# Recognition of a DinB Family Protein by a Helical Minibinder

A phenylalanine on a helix near the start of the target, a DinB family protein, was the landmark of this site. Aromatic and leucine side chains from a 75-residue minibinder gathered around it.

Target sequence: MNKINKPAPAEYAHFYSGYISEVGDENILAFLKKQSKEFVEYIKQIPDEKLLYKYEAGKWSVAEVLGHIIDTERVMAYRALRFARGDKAILSGYDQDEYVAAGRFDERSLSSLVAEFEGLRVSNLEFAQTLNEEESVRTGEANGAVFSVRALLYVMAGHLQHHWDILQQRYLD

Starting binder: SNYLNLTEEELQALKDFLSYYFGFTDDQYNEFIRILREEGLEAAKQYFYAFLKEKYGLGEGEIQALWHELADKYF

Co-folded model of the target and the binder:
């Protein structure tokens, strides 16, 4: 397994440091693989009647949280690809509320959401496995935020962990 | 959640979070809280957006993600 070292603080804005710390000192590819397996096992146990549950008016449903995780994985992987290829273009941001509203995740089955997430994580792990050290430390800018390629991998892990914690704490007790 | 009734411990945690991750000064925190209490959550959100845009040059989509992180934890 190719070794991708933890990003240095200069490779990401300080306000993302919480996501970086979720991985700690573990190998990021091993972390992502284990996290994917455990998360899929967790969400497969969600009762169908809970998919539309919101813990408070104005918050996302469980299905919408899952869809947001999927969208974010895809966007962060796209940024990682562009930066790993040495692309110097400044990338656009996106409006995650508009994406969730347009995504119609409340109309999706749990199995459909699981399948999309699993496919993305498998693809992203294969991509990440190809990175050499030089590629992993390349940086780029998206919507005013700077990231290295490896920092984006850590953000994928930390972002999923954040929402997984919220699902456990606020939605699915 | 009822952000108008945050405990003293919750307010200190929020203050520490805003300071540590985003560099809010005590004055900026006090103004954020004043806006939250007097004008509501949407107005406080707009203050947060303006602060991050001015200080860090972030685009709205990146700020929106950070706001949702904050709101998930404290609001």
């Amino acid at each position: 397994m190719n070794k991708i070292n933890k990003p240095a603080p200069a490779e990401y804005a300080h306000f993302y440091s919480g996501y970086i710390s979720e991985v700690g000192d573990e190998n990021i590819l091993a972390f992502l693989k284990k996290q994917s397996k455990e998360f899929v096992e967790y969400i497969k146990q969600i009762p169908d009647e809970k998919l539309l549950y919101k813990y408070e008016a104005g918050k996302w449903s469980v299905a919408e949280v899952l869809g947001h995780i999927i969208d974010t994985e895809r966007v962060m992987a796209y940024r990682a690809l562009r930066f790993a290829r040495g692309d110097k273009a400044i990338l656009s941001g996106y409006d995650q509320d508009e994406y969730v509203a347009a995504g119609r995740f409340d109309e999706r089955s749990l199995s459909s959401l699981v399948a999309e997430f699993e496919g993305l994580r498998v693809s992203n792990l294969e991509f990440a496995q190809t990175l050499n050290e030089e590629e992993s430390v390349r940086t780029g800018e998206a919507n005013g935020a700077v990231f290295s390629v490896r920092a984006l991998l850590y953000v994928m892990a930390g972002h999923l962990q954040h929402h997984w914690d919220i699902l456990q704490q606020r939605y699915l007790d | 959640s009822n952000y108008l009734n945050l405990t003293e411990e919750e307010l200190q945690a929020l203050k520490d979070f805003l300071s540590y991750y985003f560099g809010f000064t005590d004055d900026q925190y006090n103004e954020f809280i004043r806006i939250l209490r007097e004008e509501g959550l949407e107005a406080a959100k707009q203050y947060f957006y303006a602060f991050l845009k001015e200080k860090y040059g972030l685009g709205e989509g990146e700020i929106q993600a950070l706001w949702h992180e904050l709101a998930d934890k404290y609001f």

All structures and outcomes here were computed rather than measured, with each change in binding reflecting how a predictive model judged that variant's interface.

The landmark, target Phe15, was surrounded by binder Tyr21, Phe22, Tyr56, Leu58 and Leu66. The binder's fourth helix also met a more polar surface that included target Arg79, Gln96 and His162. Each step made one replacement in the reference, the best binder up to that point, and only improvements were carried forward.

## 1. Glutamate 69 to aspartate

In the fourth helix, binder Glu69 lay against target Tyr19 and His162 and hydrogen-bonded to both. With aspartate, the modelled interface improved, and the variant became the reference.

Asp69 kept both bonds while giving up the packing against Tyr19, and binder Lys73 came to rest on target His162. The shorter acid probably reached the same partners with less flexibility to lose.

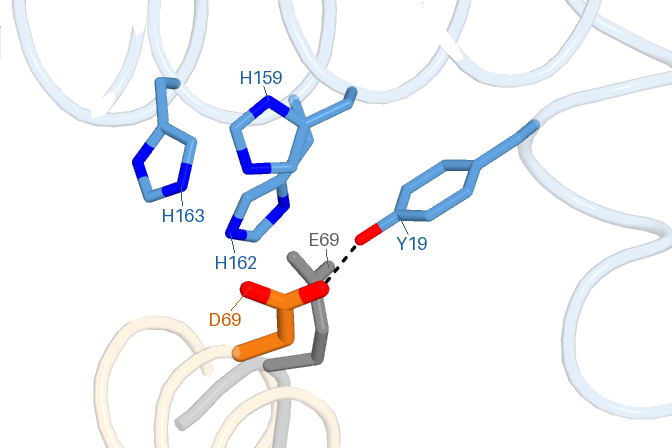
Glutamate 69 to aspartate beside target Tyr19, His162 and His163, with the old side chain gray, the new one orange and target residues blue. Throughout, dashed lines are the polar contacts of just the one model drawn; the description keeps to bonds found in a majority of the models.

## 2. Glutamate 62 to proline

Binder Glu62, early in the same helix, formed a salt bridge with target Arg79, hydrogen-bonded to Tyr16 and touched Asn143. Proline made the modelled interface deteriorate sharply.

The variant could not be placed reliably on the target, so its contacts were uncertain. Proline removes the charge and restricts the backbone, and either effect may have contributed.

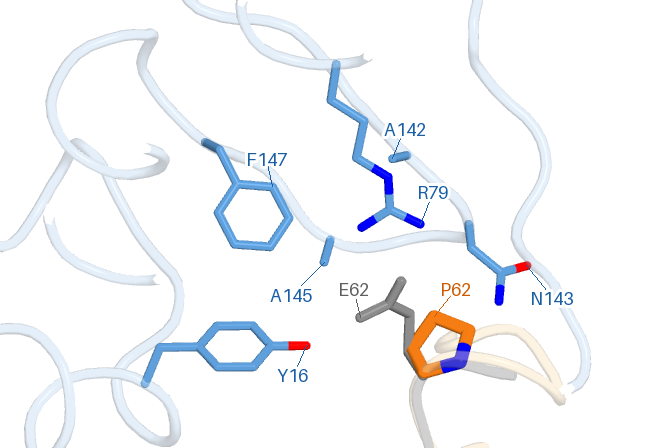
Glutamate 62 to proline, laid onto the earlier design's pose near target Tyr16, Arg79 and Asn143.

## 3. Alanine 65 to phenylalanine

Binder Ala65, also on the fourth helix, only grazed target Gln96. The modelled interface improved greatly with phenylalanine, which joined Asp69 in the reference.

The ring settled among target Tyr19, Thr72, Met76, Gln96 and His159. It appeared to fill a partly hydrophobic pocket that a methyl group had left vacant.

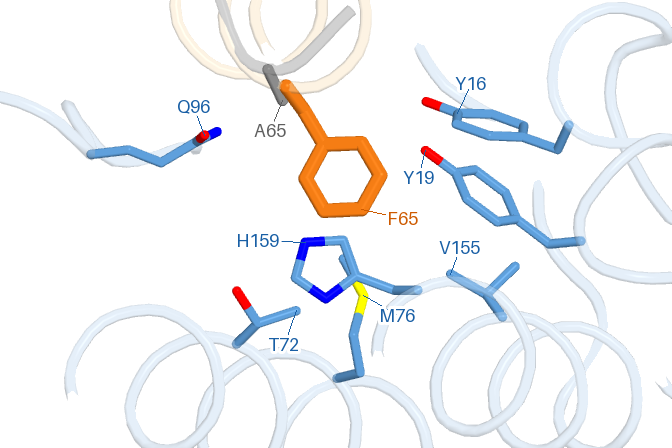
Alanine 65 to phenylalanine among target Tyr19, Thr72, Met76, Gln96 and His159.

## 4. Phenylalanine 65 to glycine

Binder Phe65, seated between target Tyr19, Met76 and their neighbours, was exchanged for glycine. The modelled interface deteriorated, and the reference kept its ring.

Only a faint contact with target Gln96 remained at this position, and binder Gln64 lost a hydrogen bond to target Asp97. An emptied pocket was the likely cause, perhaps compounded by a more flexible helix.

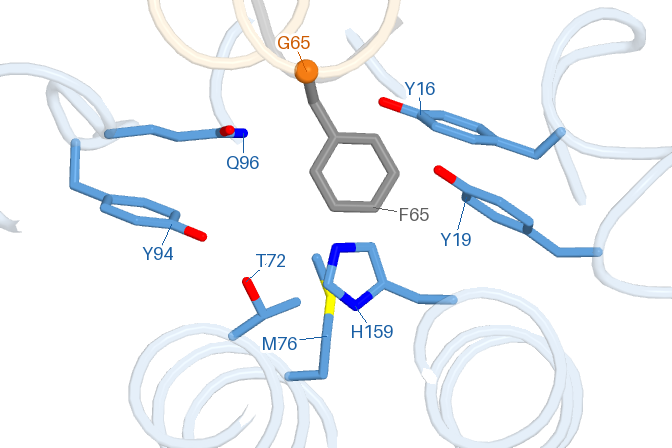
Glycine in place of phenylalanine 65, with target Tyr19, Met76 and Gln96.

## 5. Phenylalanine 65 to valine

Valine replaced the same binder ring, which had reached as far as target Met76 and His159. A large deterioration of the modelled interface followed.

Val65 touched only target Tyr19, suggesting that hydrophobic character was insufficient without reach. The contacts did not explain why valine fared worse than glycine.

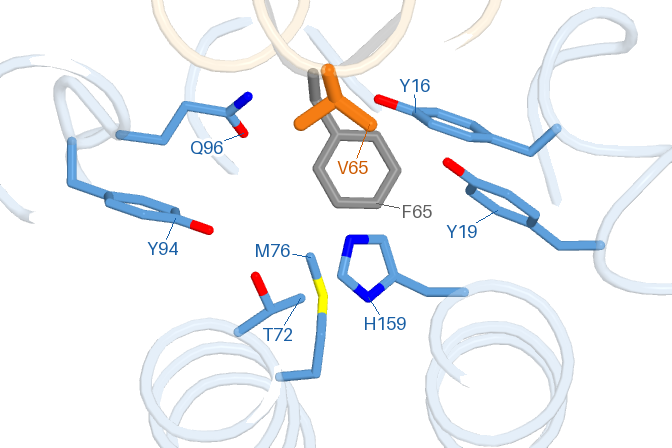
Phenylalanine 65 to valine near target Tyr19, Met76 and His159.

## 6. Aspartate 72 to methionine

Near the end of the fourth helix, binder Asp72 hydrogen-bonded to target His162, leaned on it and Ile166, and bonded to Arg170 through its backbone. With methionine the modelled interface deteriorated, so aspartate stayed.

Met72 preserved the backbone bond and lay against target Trp60, His163, Ile166 and Tyr171. However, target His162 lost its hydrogen bonds from binder positions 69 and 72. The added nonpolar contact apparently failed to repay that polar loss.

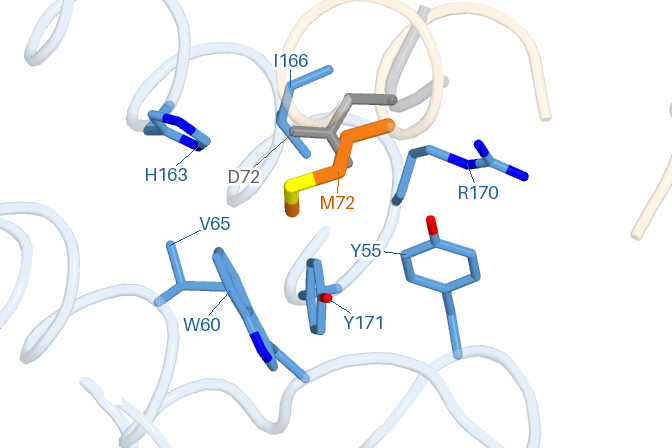
Aspartate 72 to methionine beside target Trp60, His163, Ile166 and Tyr171.

## 7. Phenylalanine 22 to tyrosine

Binder Phe22, in the first helix, rested against target Phe15. Tyrosine left the modelled interface essentially unchanged and was not adopted.

The new ring made the same contact, and its hydroxyl found no target partner. The aromatic ring common to both residues seemed to be what mattered.

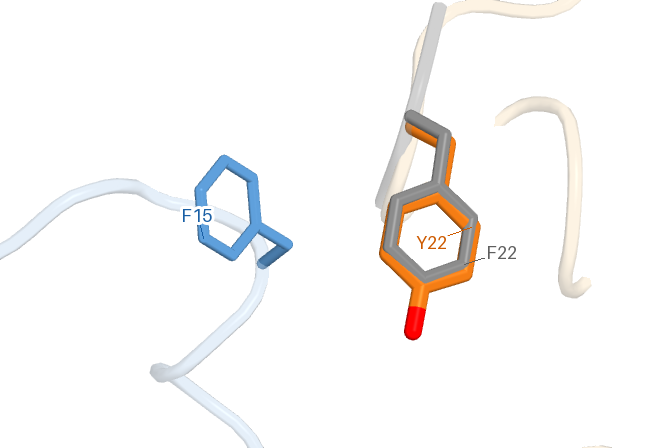
Phenylalanine 22 to tyrosine next to target Phe15.

## 8. Phenylalanine 65 to isoleucine

Isoleucine took the place of binder Phe65 in the pocket lined by target Tyr19, Thr72, Met76 and His159. The modelled interface deteriorated severely.

Ile65 contacted only target Gln96. Like valine, it branches close to the backbone, and it probably held its bulk at the entrance, whereas the flat ring could extend inward.

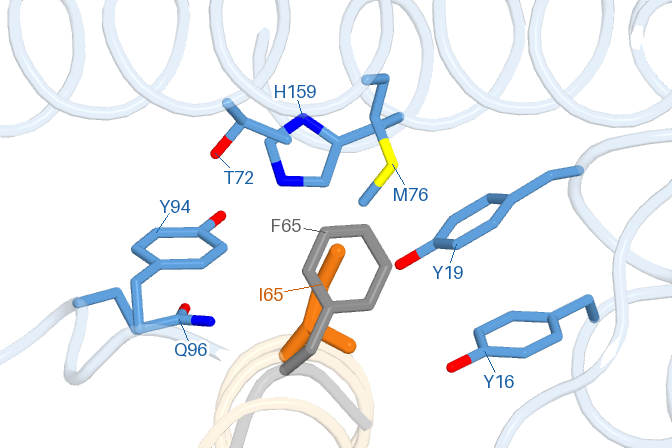
Isoleucine in place of phenylalanine 65, with target Tyr19, Met76, Gln96 and His159.

## 9. Aspartate 69 to phenylalanine

Binder Asp69 touched target Tyr19 and His162 and was hydrogen-bonded to each. When it became phenylalanine, the modelled interface deteriorated.

The ring lay against target Gly18, Tyr19 and His162 but could not reproduce those bonds. Although only a helical turn from binder Phe65, this position appeared to prefer a small polar group.

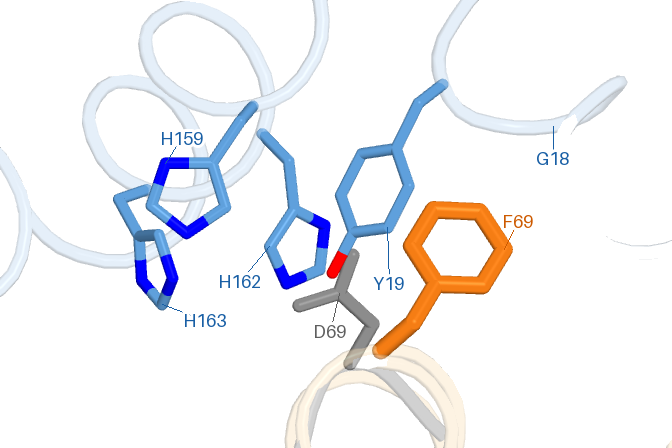
Aspartate 69 to phenylalanine near target Gly18, Tyr19 and His162.

## 10. Phenylalanine 17 to aspartate

Binder Phe17, in the first helix, had no persistent contact with the target. Replacing it with aspartate improved the modelled interface, and Asp17 entered the reference alongside Phe65 and Asp69.

Asp17 likewise had no lasting target partner. Elsewhere, binder Asp69 gained a hydrogen bond to target His163, while binder Phe65 drew away from target Thr72 and Gln96. These mixed shifts did not explain the gain, which may have arisen indirectly through the binder's fold.

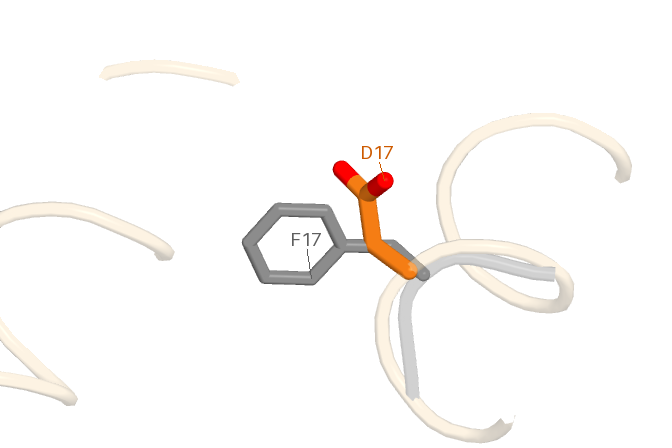
Phenylalanine 17 to aspartate, with no target residue near enough to be drawn.

## 11. Glutamate 62 to aspartate

Binder Glu62, paired with target Arg79 and resting on Asn143, was shortened by one methylene group. The modelled interface deteriorated steeply, and glutamate was retained.

Asp62 kept both interactions and added hydrogen bonds to target Tyr16 and Asn143, so the contacts alone did not account for the result. Possibly the shorter acid could reach Arg79 only with a less favourable geometry.

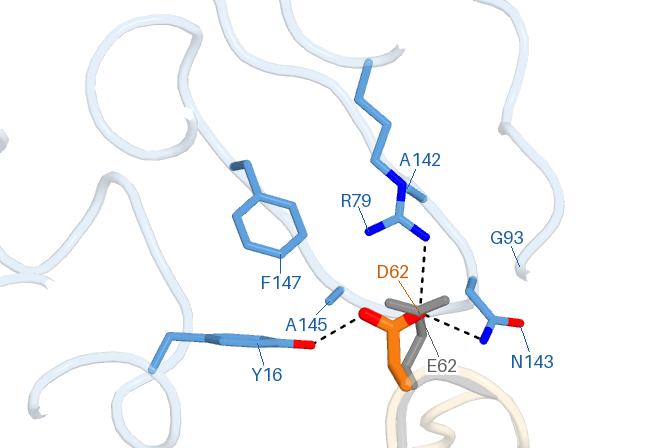
Glutamate 62 to aspartate beside target Tyr16, Arg79 and Asn143.

## 12. Leucine 66 to methionine

From the fourth helix, binder Leu66 pressed against target Phe15 and Tyr16. Methionine brought a large deterioration in the modelled interface.

Met66 touched the same rings, but binder Tyr21 parted from target Phe15, and binder Phe65 from target Tyr19. Leucine's branched shape may have supported the surrounding cluster better than a flexible, unbranched chain could.

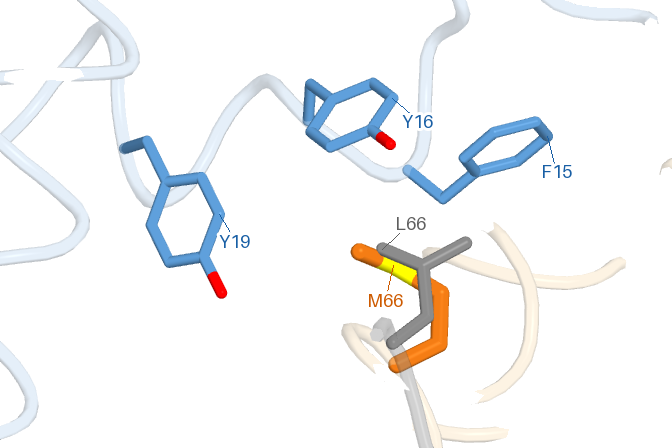
Leucine 66 to methionine with target Phe15, Tyr16 and Tyr19.

## 13. Tyrosine 74 to phenylalanine

Binder Tyr74, at the end of the fourth helix, merely brushed target Arg170. Without its hydroxyl the modelled interface was about the same, and the reference stood.

Phe74 made an equally light contact, consistent with a peripheral role. Binder Tyr21 lost touch with target Phe15 here too, suggesting that this loss alone had not decided the previous step.

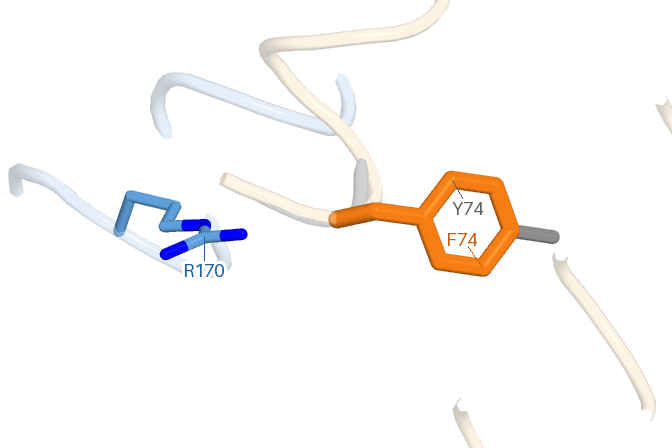
Tyrosine 74 to phenylalanine near target Arg170.

## 14. Phenylalanine 22 to methionine

The ring of binder Phe22, which adjoined target Phe15, gave way to methionine. The modelled interface deteriorated greatly.

Met22 scarcely reached Phe15. Taken with the tolerance for tyrosine, this implied that the position needed a broad, rigid aromatic surface.

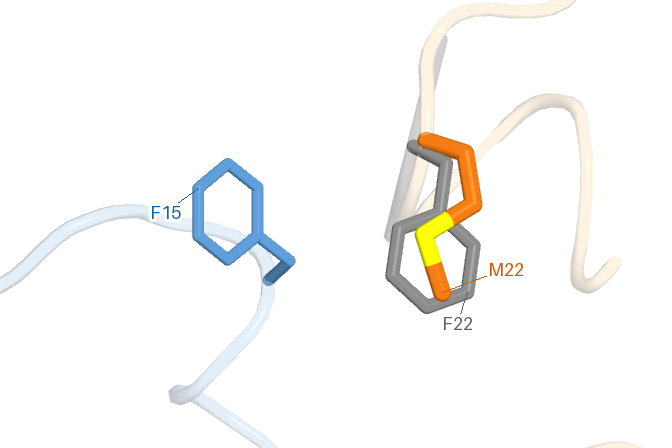
Methionine in place of phenylalanine 22, beside target Phe15.

## 15. Tyrosine 21 to arginine

Binder Tyr21, in the first helix, covered target Phe15 and Gly18. With arginine there, the modelled interface deteriorated sharply.

Arg21 hydrogen-bonded to the backbone of Phe15 but lost the ring's packing. A glycine leaves a helix surface open to close approach by a ring, and the new bond was probably a poor substitute for that fit.

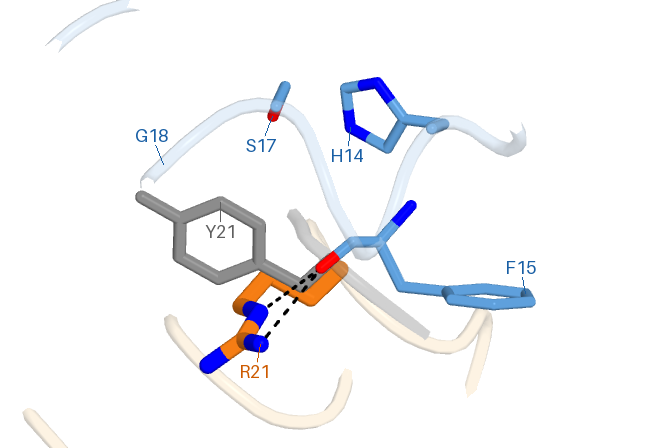
Tyrosine 21 to arginine near target His14, Phe15 and Gly18.

## 16. Aspartate 69 to glutamate

Binder Asp69, now hydrogen-bonded to target Tyr19 and His163 and touching His162, was returned to glutamate. The deterioration in the modelled interface was large.

Glu69 lay against Tyr19 and His162 and kept the tyrosine bond, but bonded to neither histidine. As in step 1, the extra methylene seemed to position the carboxylate less well.

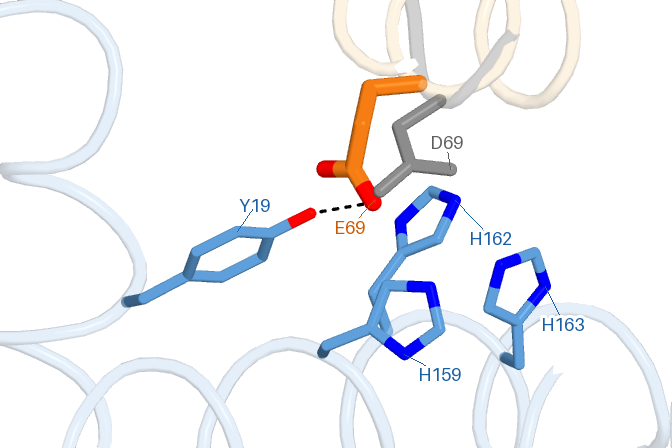
Aspartate 69 to glutamate among target Tyr19, His162 and His163.

## 17. Phenylalanine 75 to aspartate

The binder's terminal residue, Phe75, made only glancing contact with target Glu56, Lys59 and Arg170. Aspartate caused the modelled interface to deteriorate.

Asp75 formed salt bridges with target Lys59 and Arg170 and a hydrogen bond to Tyr55, but also sat close to the negative charge of Glu56. That repulsion, with the cost of shedding water, may have outweighed the new pairings.

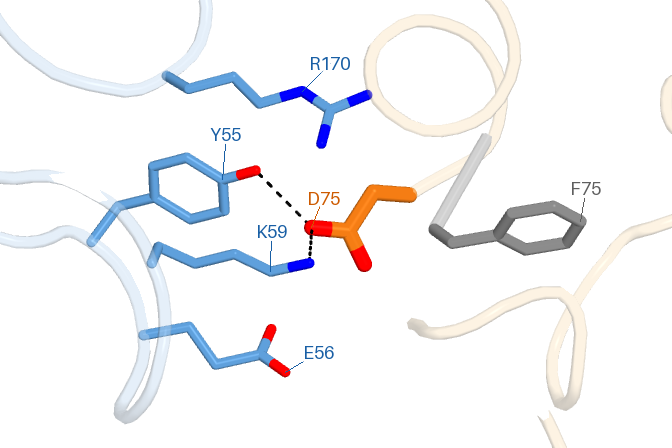
Phenylalanine 75 to aspartate with target Tyr55, Glu56, Lys59 and Arg170.

## 18. Aspartate 69 to histidine

Histidine replaced binder Asp69, the link between target Tyr19 and His163. The modelled interface deteriorated, leaving the reference as it was.

His69 touched and hydrogen-bonded to target Tyr19 and His162, but the His163 bond was absent. Hydrogen bonding by itself was apparently insufficient, since every larger residue tried here, polar or not, ranked below aspartate.

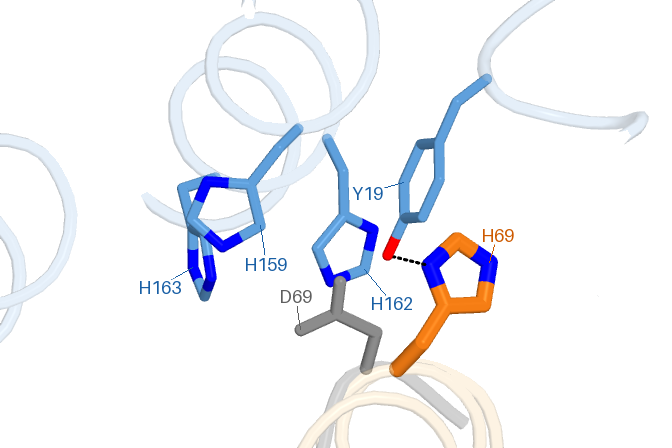
Aspartate 69 to histidine beside target Tyr19, His162 and His163.

## The resulting design

The best design was the reference established in step 10. It combined glutamate 69 to aspartate, alanine 65 to phenylalanine and phenylalanine 17 to aspartate. Its interface was predicted with confidence and ranked far above that of the starting binder.

Final binder: SNYLNLTEEELQALKDDLSYYFGFTDDQYNEFIRILREEGLEAAKQYFYAFLKEKYGLGEGEIQFLWHDLADKYF

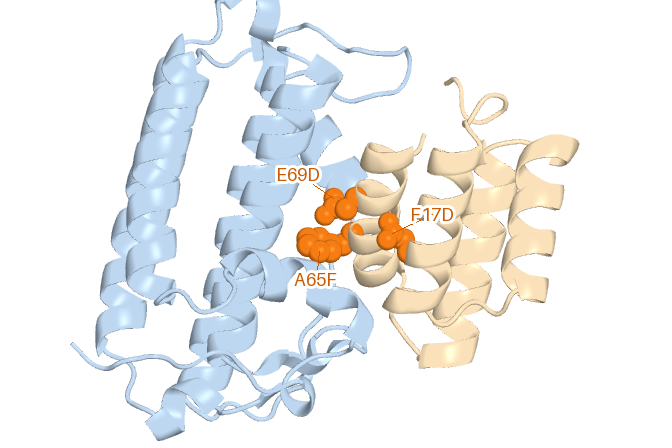
The whole final complex, with the target pale blue, the binder pale orange and side chains differing from the start as orange spheres.

## What the predictions favoured

The predictions favoured closely fitted nonpolar side chains in two places. The pocket by target Tyr19, Met76 and His159 preferred phenylalanine at binder position 65 to every smaller residue tried. Around target Phe15, the preferred binder residues were tyrosine at 21, phenylalanine or tyrosine at 22, and leucine at 66.

The polar contacts favoured acids of particular lengths: glutamate at binder position 62 for target Arg79, aspartate at 69 for target Tyr19 and the nearby histidines, and aspartate at 72 for target His162. Aspartate at binder position 17 helped without a direct contact, while position 74 was indifferent to its hydroxyl.

On this evidence, a binder should avoid proline at 62, glycine or β-branched residues at 65, methionine at 22, 66 or 72, arginine at 21 and aspartate at 75. New hydrogen bonds and salt bridges did not ensure a better modelled interface, and even a single methylene mattered at positions 62 and 69.